# Fitting a helical minibinder to the sheet of an AsnC family regulator

The binder covered a largely hydrophobic β-sheet face of an AsnC family transcriptional regulator, together with the loops along its edges. Aliphatic side chains formed the middle of this surface, with aromatic and acidic residues around them.

Target sequence: MADAIVLITTQADKVSEAAKKIVEIPGVKDVYSVAGDVDLVAIVSADDFDDLSTIIPDGIAKVPGVAGTQTLMAFRTYSREDDLAAFDLGGD

Starting binder, 78 residues: SNLAEEARALVREARRLVRENEERFERLPGGFLERSMKLVDILARILNAQDEDTEEGREAFRAGIKIARVFLRILRAQ

Predicted complex (target, then binder):
């Protein structure tokens, strides 16, 4: 499971329209209208990291009225410590 | 009644993790530290603007809790 939070700015007068389209994108779980430096916050969940790359830059960022996105997500790096844990993620 | 306390506790924990890991998070790609600090500020504004005695306030606290829980998962996964 891969989780992300997307901070979204929209064109004036497009907040509601953009939110309605964003929430319908598969993998987008919730969209919240907020006040402050951004207009919307979206919660995104997908089965793997490749799906996040589809949902966010190819989906959310292209919705009409979206002016910008900033994404928070976990990064995973391969390391020698993972070998000692005998834990394999993605085929190691 | 417990919504506001839970929301504030989650935001305090997120702020603590960001501060404690500031140098490490600064090295993560994509402006992770800056974006994390921005989200802490957004959550704090949500909580400060709301009254738990109203339905609108309770909904805002619930939204803050849900966002903060996912945020903490992301922070802890680094």
């Amino acid at each position: 499971m891969a989780d992300a939070i997307v901070l979204i700015t929209t064109q004036a007068d497009k907040v509601s329209e953009a939110a309605k389209k964003i929430v319908e994108i598969p993998g987008v779980k919730d969209v919240y209208s907020v006040a402050g430096d951004v207009d919307l916050v979206a919660i995104v969940s997908a089965d793997d990291f490749d799906d996040l790359s589809t949902i966010i830059p190819d989906g959310i960022a292209k919705v009409p009225g979206v002016a910008g996105t900033q994404t928070l997500m976990a990064f995973r790096t391969y390391s020698r410590e993972d070998d000692l844990a005998a834990f394999d993620l993605g085929g190691d | 009644s417990n919504l506001a306390e839970e929301a504030r506790a989650l935001v305090r924990e997120a702020r603590r993790l960001v501060r404690e890991n500031e140098e490490r998070f600064e090295r993560l790609p994509g402006g992770f530290l800056e974006r994390s600090m921005k989200l802490v500020d957004i959550l704090a504004r949500i909580l400060n603007a709301q009254d738990e005695d109203t339905e609108e306030g309770r909904e805002a606290f619930r939204a803050g809790i849900k966002i903060a829980r996912v945020f903490l998962r992301i922070l802890r996964a680094q």

All structures and outcomes here were computed, and none was confirmed by experiment.

In the starting model, binder helices 2 and 3 lay across the target's I5, L7, V41, I43 and L72, while helix 1 stayed out of the interface. Each mutant was made from the working design, meaning the best design up to that point, and was compared with it.

## The sheet face and the binder's C-terminus

I42->T/I67->V was a far poorer predicted binder than the starting design. The binder's I42, in helix 2, had rested against target L7 and V38, and its I67, in helix 3, against target Y32 and V41. The mutant could not be placed reliably on the target, so its contacts were unknown. Both swaps removed hydrophobic bulk and threonine added a hydroxyl, which plausibly loosened the packing, but their effects could not be separated.

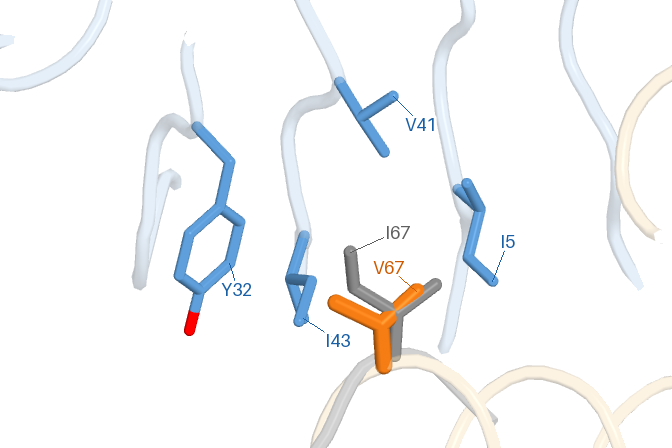
I67->V, with the mutant laid onto the earlier design's pose, showing the old side chain in gray, the new one in orange and target I5, Y32, V41 and I43 in blue. Only one of the repeated predictions is pictured each time, with dashes for its possible hydrogen bonds; some don't hold up in repeat predictions, and the text doesn't count them.

Q78->A, at the binder's C-terminus, gave a poorer predicted binder. The glutamine had hydrogen-bonded to the backbone of target M73 and F75 and lain against target A74, whereas alanine made no lasting contact. Exposed loop backbone offers polar groups that an amide side chain can pair with and a methyl cannot. A new contact between binder F71 and target L72 apparently did not make up the loss.

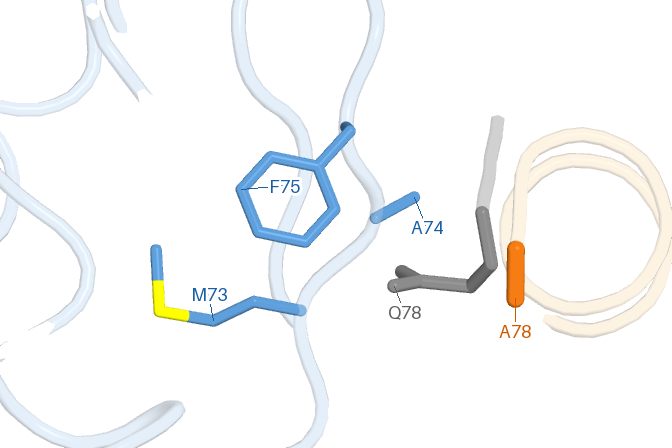
Q78->A beside target M73, A74 and F75.

With I67->L, the design became a poorer predicted binder. Leucine kept the contacts with target Y32 and V41 and also reached target I5 and I43. Elsewhere, however, binder I42 traded target L7 for V34, and binder Q78 lost its contact with target A74 and its hydrogen bond to the F75 backbone. Moving the side chain's branch point may have altered how the helices sat, so touching more residues locally did not mean a better overall fit.

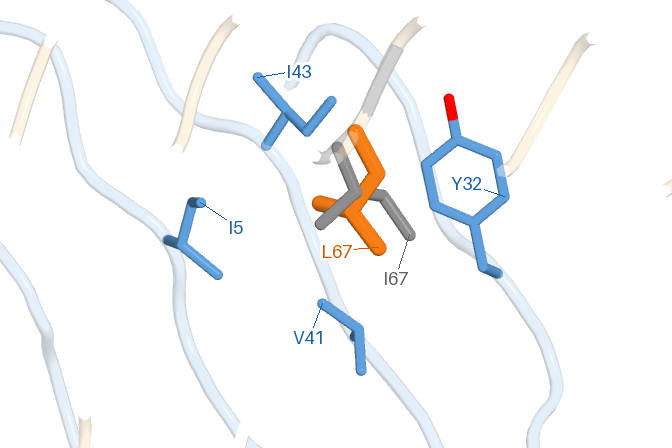
I67->L among target I5, Y32, V41 and I43.

## Around target Q70 and L72, and the neighboring sheet

R15->A/R35->A produced a far better predicted binder and became the working design. Binder position 15, in helix 1, had no steady contact with the target before or after. In helix 2, R35 had lain along target Q70 and L72 and hydrogen-bonded to the backbone of target T71, and alanine kept only the L72 contact. Binder F71 now reached target L72 as well, and binder I42 shifted from target L7 to V34.

A long, charged side chain is costly to immobilize and strip of water, so removing R35 may have let the helix settle more comfortably. Its location made it the likelier cause, though neither swap was tested alone.

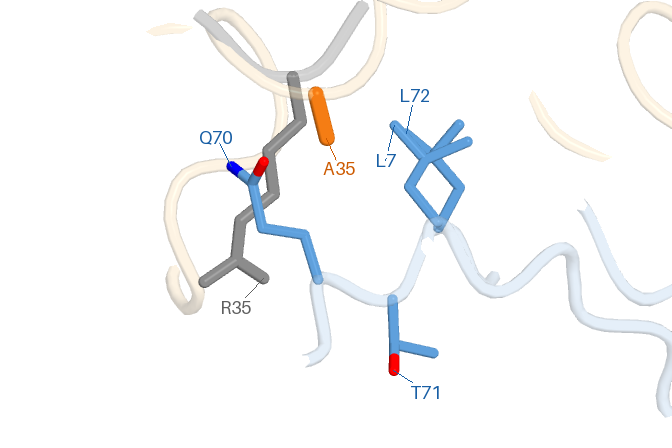
R35->A near target L7, Q70, T71 and L72.

A35->E made a much poorer predicted binder than this new working design. Glutamate touched target Q70 in addition to L72, but binder L28 lost contact with target F75. A reasonable inference was that a carboxylate sat badly against the hydrophobic L72, where alanine's methyl had no charge to solvate.

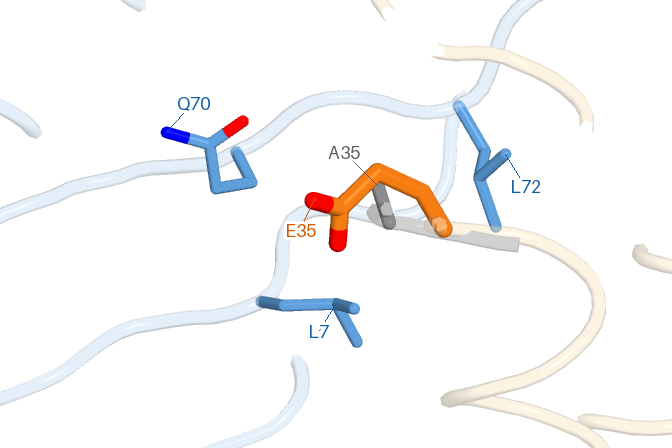
A35->E with target L7, Q70 and L72.

The mutant carrying I67->F was a far poorer predicted binder. Isoleucine had fitted against target Y32 and V41, but with phenylalanine no dependable binding arrangement emerged. The rigid ring was probably too large for the space. Together with the leucine result, this suggested that the site selected for shape as well as hydrophobicity.

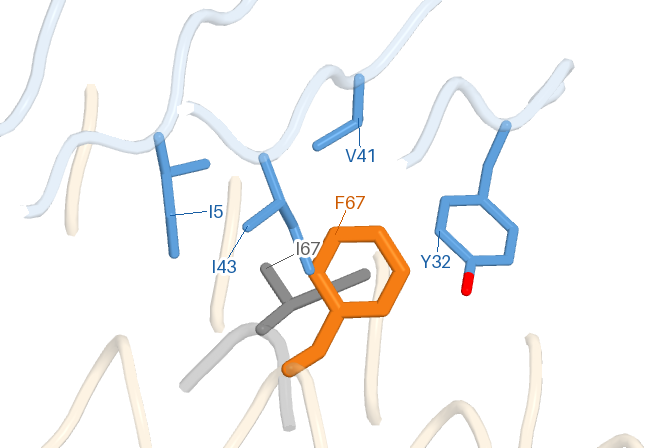
I67->F with target I5, Y32, V41 and I43.

I74->M, in helix 3, left the design a much poorer predicted binder. Isoleucine had nestled among target A4, I5, L72 and M73. Methionine kept A4, I5 and L72, gave up M73 and extended to target D3 and A74. Although binder A35 picked up target Q70, binder L28 and F32 both came away from target F75, and binder F71 from target I5. The longer, more flexible chain seemed to disturb the hydrophobic cluster around it.

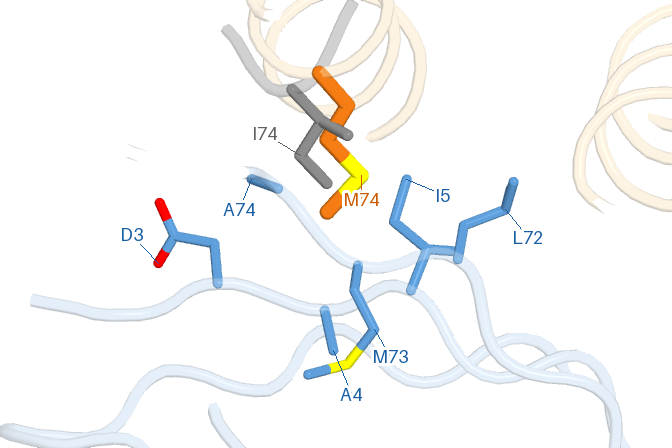
I74->M among target D3, A4, I5, L72, M73 and A74.

E34->H, in helix 2, yielded a poorer predicted binder. Both side chains only grazed target Q70, so the local contacts did not explain the result. Further away, binder L28 lost target F75, and binder Q78 lost target A74 and its hydrogen bond to the F75 backbone. How the swap led to those changes was unclear.

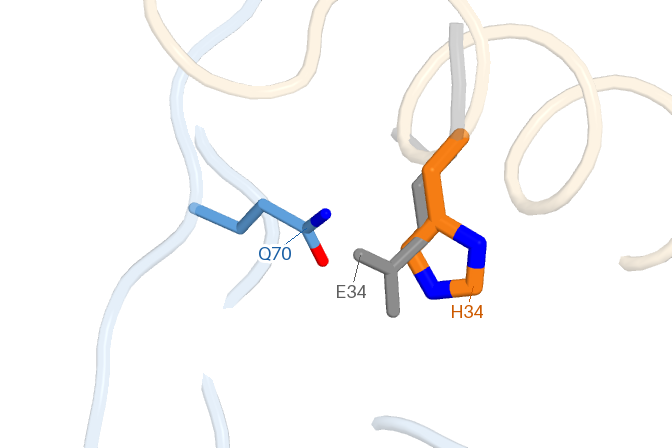
E34->H next to target Q70.

A35->R/F71->L was a far poorer predicted binder. The restored arginine regained target Q70 and the hydrogen bond to the T71 backbone, but lacked alanine's contact with target L72. In helix 3, leucine merely brushed target I5 and L72, which the larger phenylalanine had covered. Binder L39 also lost target L72, binder Q78 lost its bond to the target M73 backbone, and binder I46 replaced I42 against target V34. Thinner coverage of L72 was a plausible cause, and either swap could have contributed.

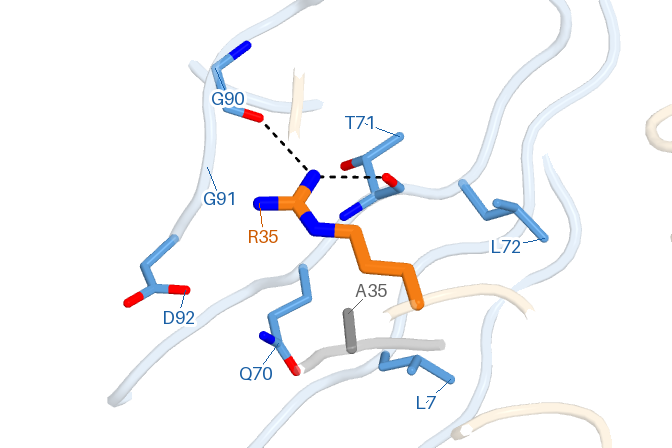
A35->R with target L7, Q70, T71, L72 and the target's C-terminal G90, G91 and D92.

## The middle of helix 2 and the acidic rim

Combining L39->Q/K66->Y resulted in a much poorer predicted binder. The binder's L39 had bridged target I5 and L72, and glutamine held on to L72 alone. In helix 3, K66 had formed a salt bridge with target D30, while tyrosine hydrogen-bonded to D30 and leaned on it and on target Y32 and I43. The whole binder shifted, bringing its I42 onto target L7 and taking its L28, P29 and F32 off target F75. A polar amide in the hydrophobic center, a bulky ring in place of a charge pair, or both could have driven that movement.

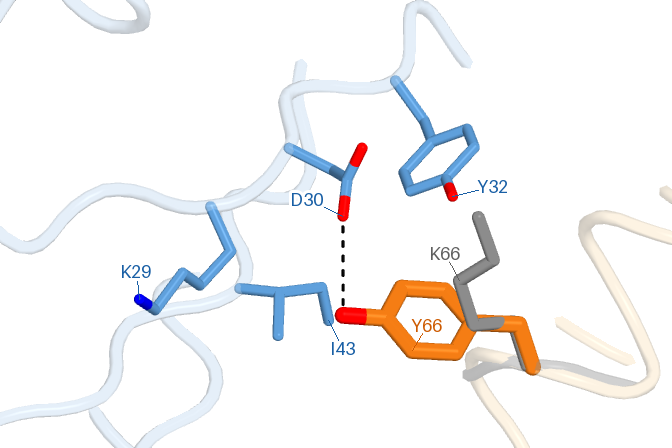
K66->Y near target K29, D30, Y32 and I43, with the old binder laid onto the new pose.

On its own, I42->M gave a far poorer predicted binder. Methionine touched target V34 and V38 just as isoleucine had, and binder I46 gained a contact with V34, so the contacts did not account for the drop. One possibility was that a compact, β-branched side chain filled this spot with less loss of flexibility.

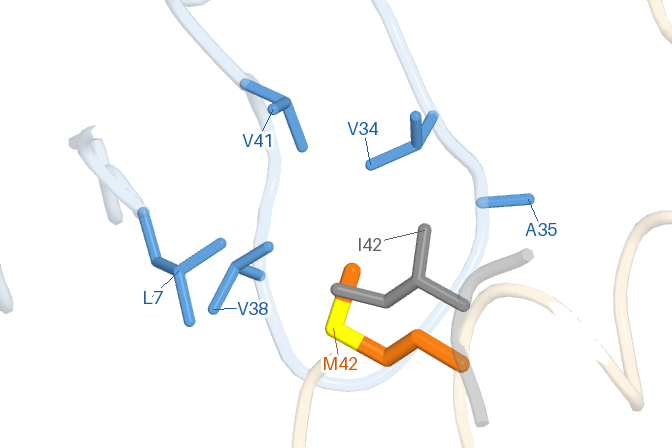
I42->M with target L7, V34, A35, V38 and V41.

L39->A/R73->K turned out to be a poorer predicted binder. Alanine gave up leucine's packing against target I5 and L72 and only skimmed target L7 and L72. In helix 3, lysine preserved the salt bridge that arginine had made with target D3 and also lay against that residue. Binder I42 and I46 gained target L7 and V34, respectively. With the charge pair intact, the space left at binder position 39 looked the likelier problem, although the double swap could not establish that.

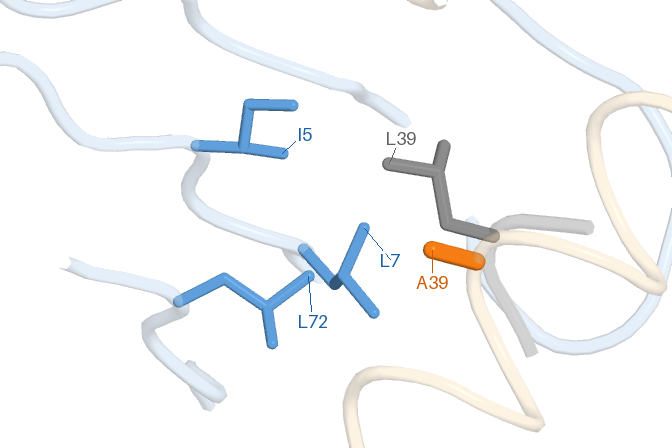
L39->A facing target I5, L7 and L72.

## The target's V34 loop and the binder's periphery

After I42->L, the design was a poorer predicted binder. Leucine retained target V34 but lost V38, and binder L28 lost target F75. A salt bridge from binder R45 to target D37 and a contact from binder I46 to target V34 appeared without compensating. Like methionine, leucine lacks a β-branch, which again pointed to a preference for isoleucine's particular shape.

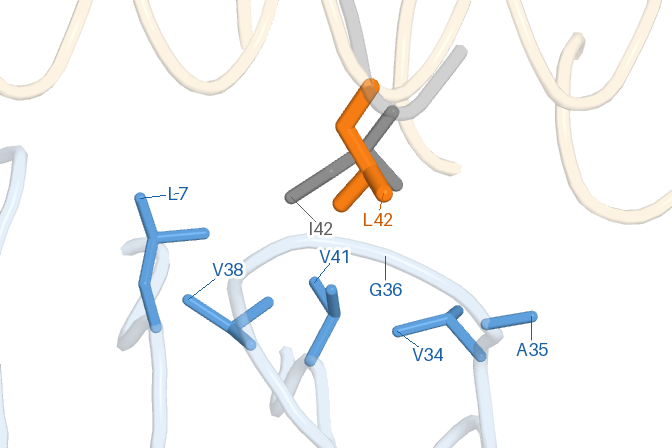
I42->L with target L7, V34, A35, G36, V38 and V41.

I46->M, one turn further along helix 2, made a better predicted binder and was carried forward in the working design. Both residues had only glancing contact with target V34, and no other contacts changed, so the gain had no clear structural explanation. A flexible side chain may simply have been easier to accommodate at the edge of the interface.

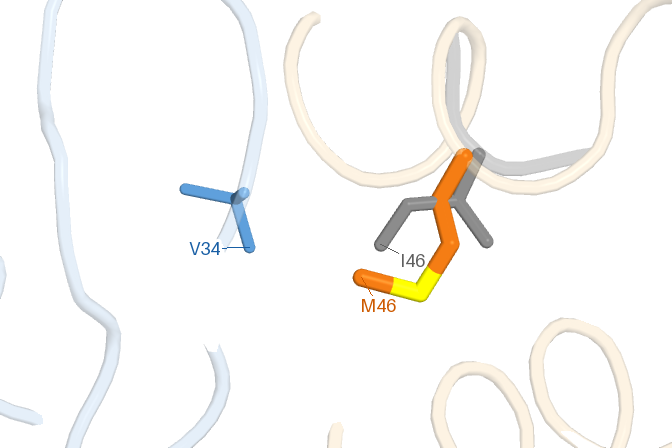
I46->M beside target V34.

A35->P/M37->K was about as good a predicted binder as the working design and was not kept. Proline maintained the contact with target L72 and added target Q70, while binder position 37 made no steady contact as either methionine or lysine. Proline often disrupts helices but is more easily tolerated near their start, as it may have been here. The result was consistent with a small, uncharged residue suiting binder position 35.

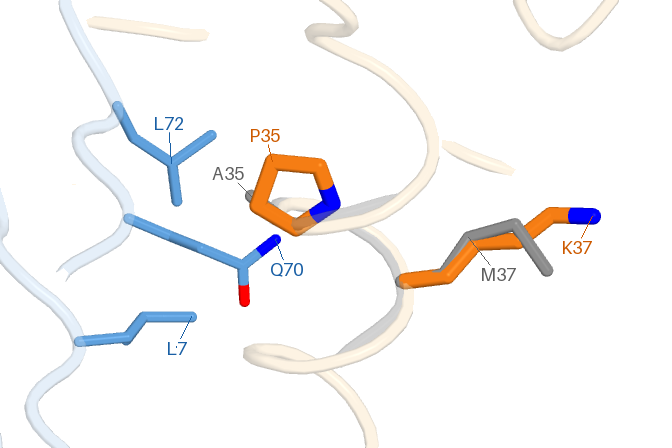
A35->P/M37->K with target L7, Q70 and L72.

N2->S left predicted binding essentially unchanged, and the working design kept its asparagine. Neither side chain engaged the target from this position at the start of helix 1, so there was little for the swap to alter.

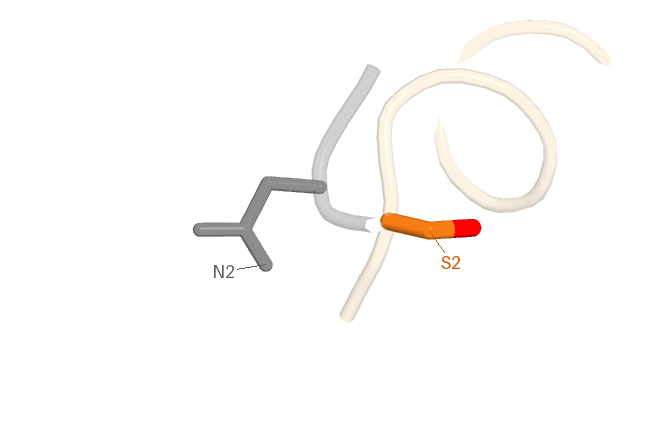
N2->S, with no target residue close enough to be drawn.

R45->D, in helix 2, gave a comparable predicted binder and was not adopted. In the working design, arginine lay against target G36, whereas aspartate made no lasting contact. The salt bridge to target D37 seen in the starting model was already absent, which may explain why reversing the charge mattered so little.

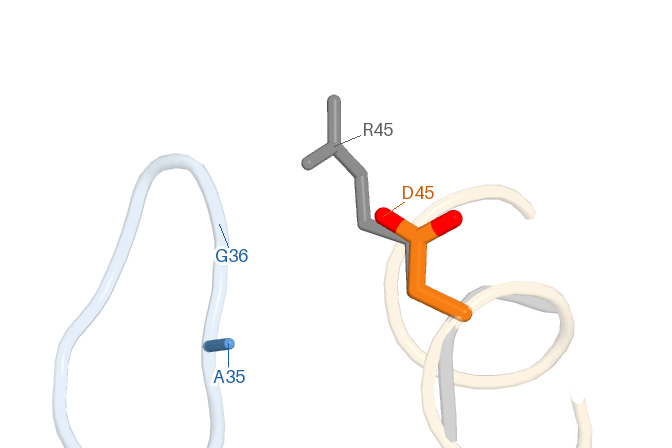
R45->D near target A35 and G36.

## The interface as a whole

The best design overall carried R15->A/R35->A/I46->M. It was a far better predicted binder than the starting design, and its interface was modelled with confidence.

Final sequence: SNLAEEARALVREAARLVRENEERFERLPGGFLEASMKLVDILARMLNAQDEDTEEGREAFRAGIKIARVFLRILRAQ

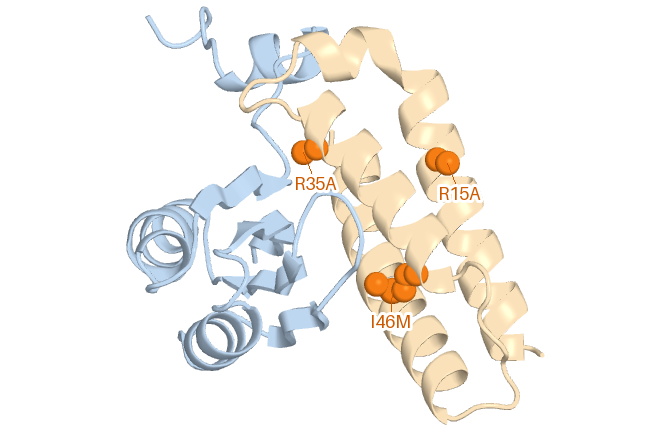
The whole final complex, with the target in pale blue, the binder in pale orange and the side chains changed by R15->A/R35->A/I46->M as orange spheres.

The predictions favored a closely fitted hydrophobic surface over the target's sheet. Binder L39, V70, F71 and I74 surrounded target I5, and all but V70 also reached target L72, while binder P29 and F32 covered target F75. Isoleucine was preferred at binder positions 42, 67 and 74 over every alternative tried, even similarly sized hydrophobic ones. Keeping large nonpolar residues at binder positions 39 and 71 also looked advisable, though that evidence came only from double swaps.

Around this center, the models favored glutamine at binder position 78 to pair with the target's loop backbone, a small uncharged residue at position 35 and methionine at position 46. The best design also retained a salt bridge from binder R73 to target D3 and a hydrogen bond from binder K38 to target Q70, although neither contribution was isolated. Binder positions 2, 37 and 45 tolerated the swaps tried.

The predictions argued against long, charged side chains at binder position 35, histidine at 34, an aromatic ring at 67, and smaller or polar residues in the hydrophobic center. They also gave little reason to chase extra contacts, since several mutants that reached more of the target at the swapped position lost their hold around target F75 and were poorer predicted binders.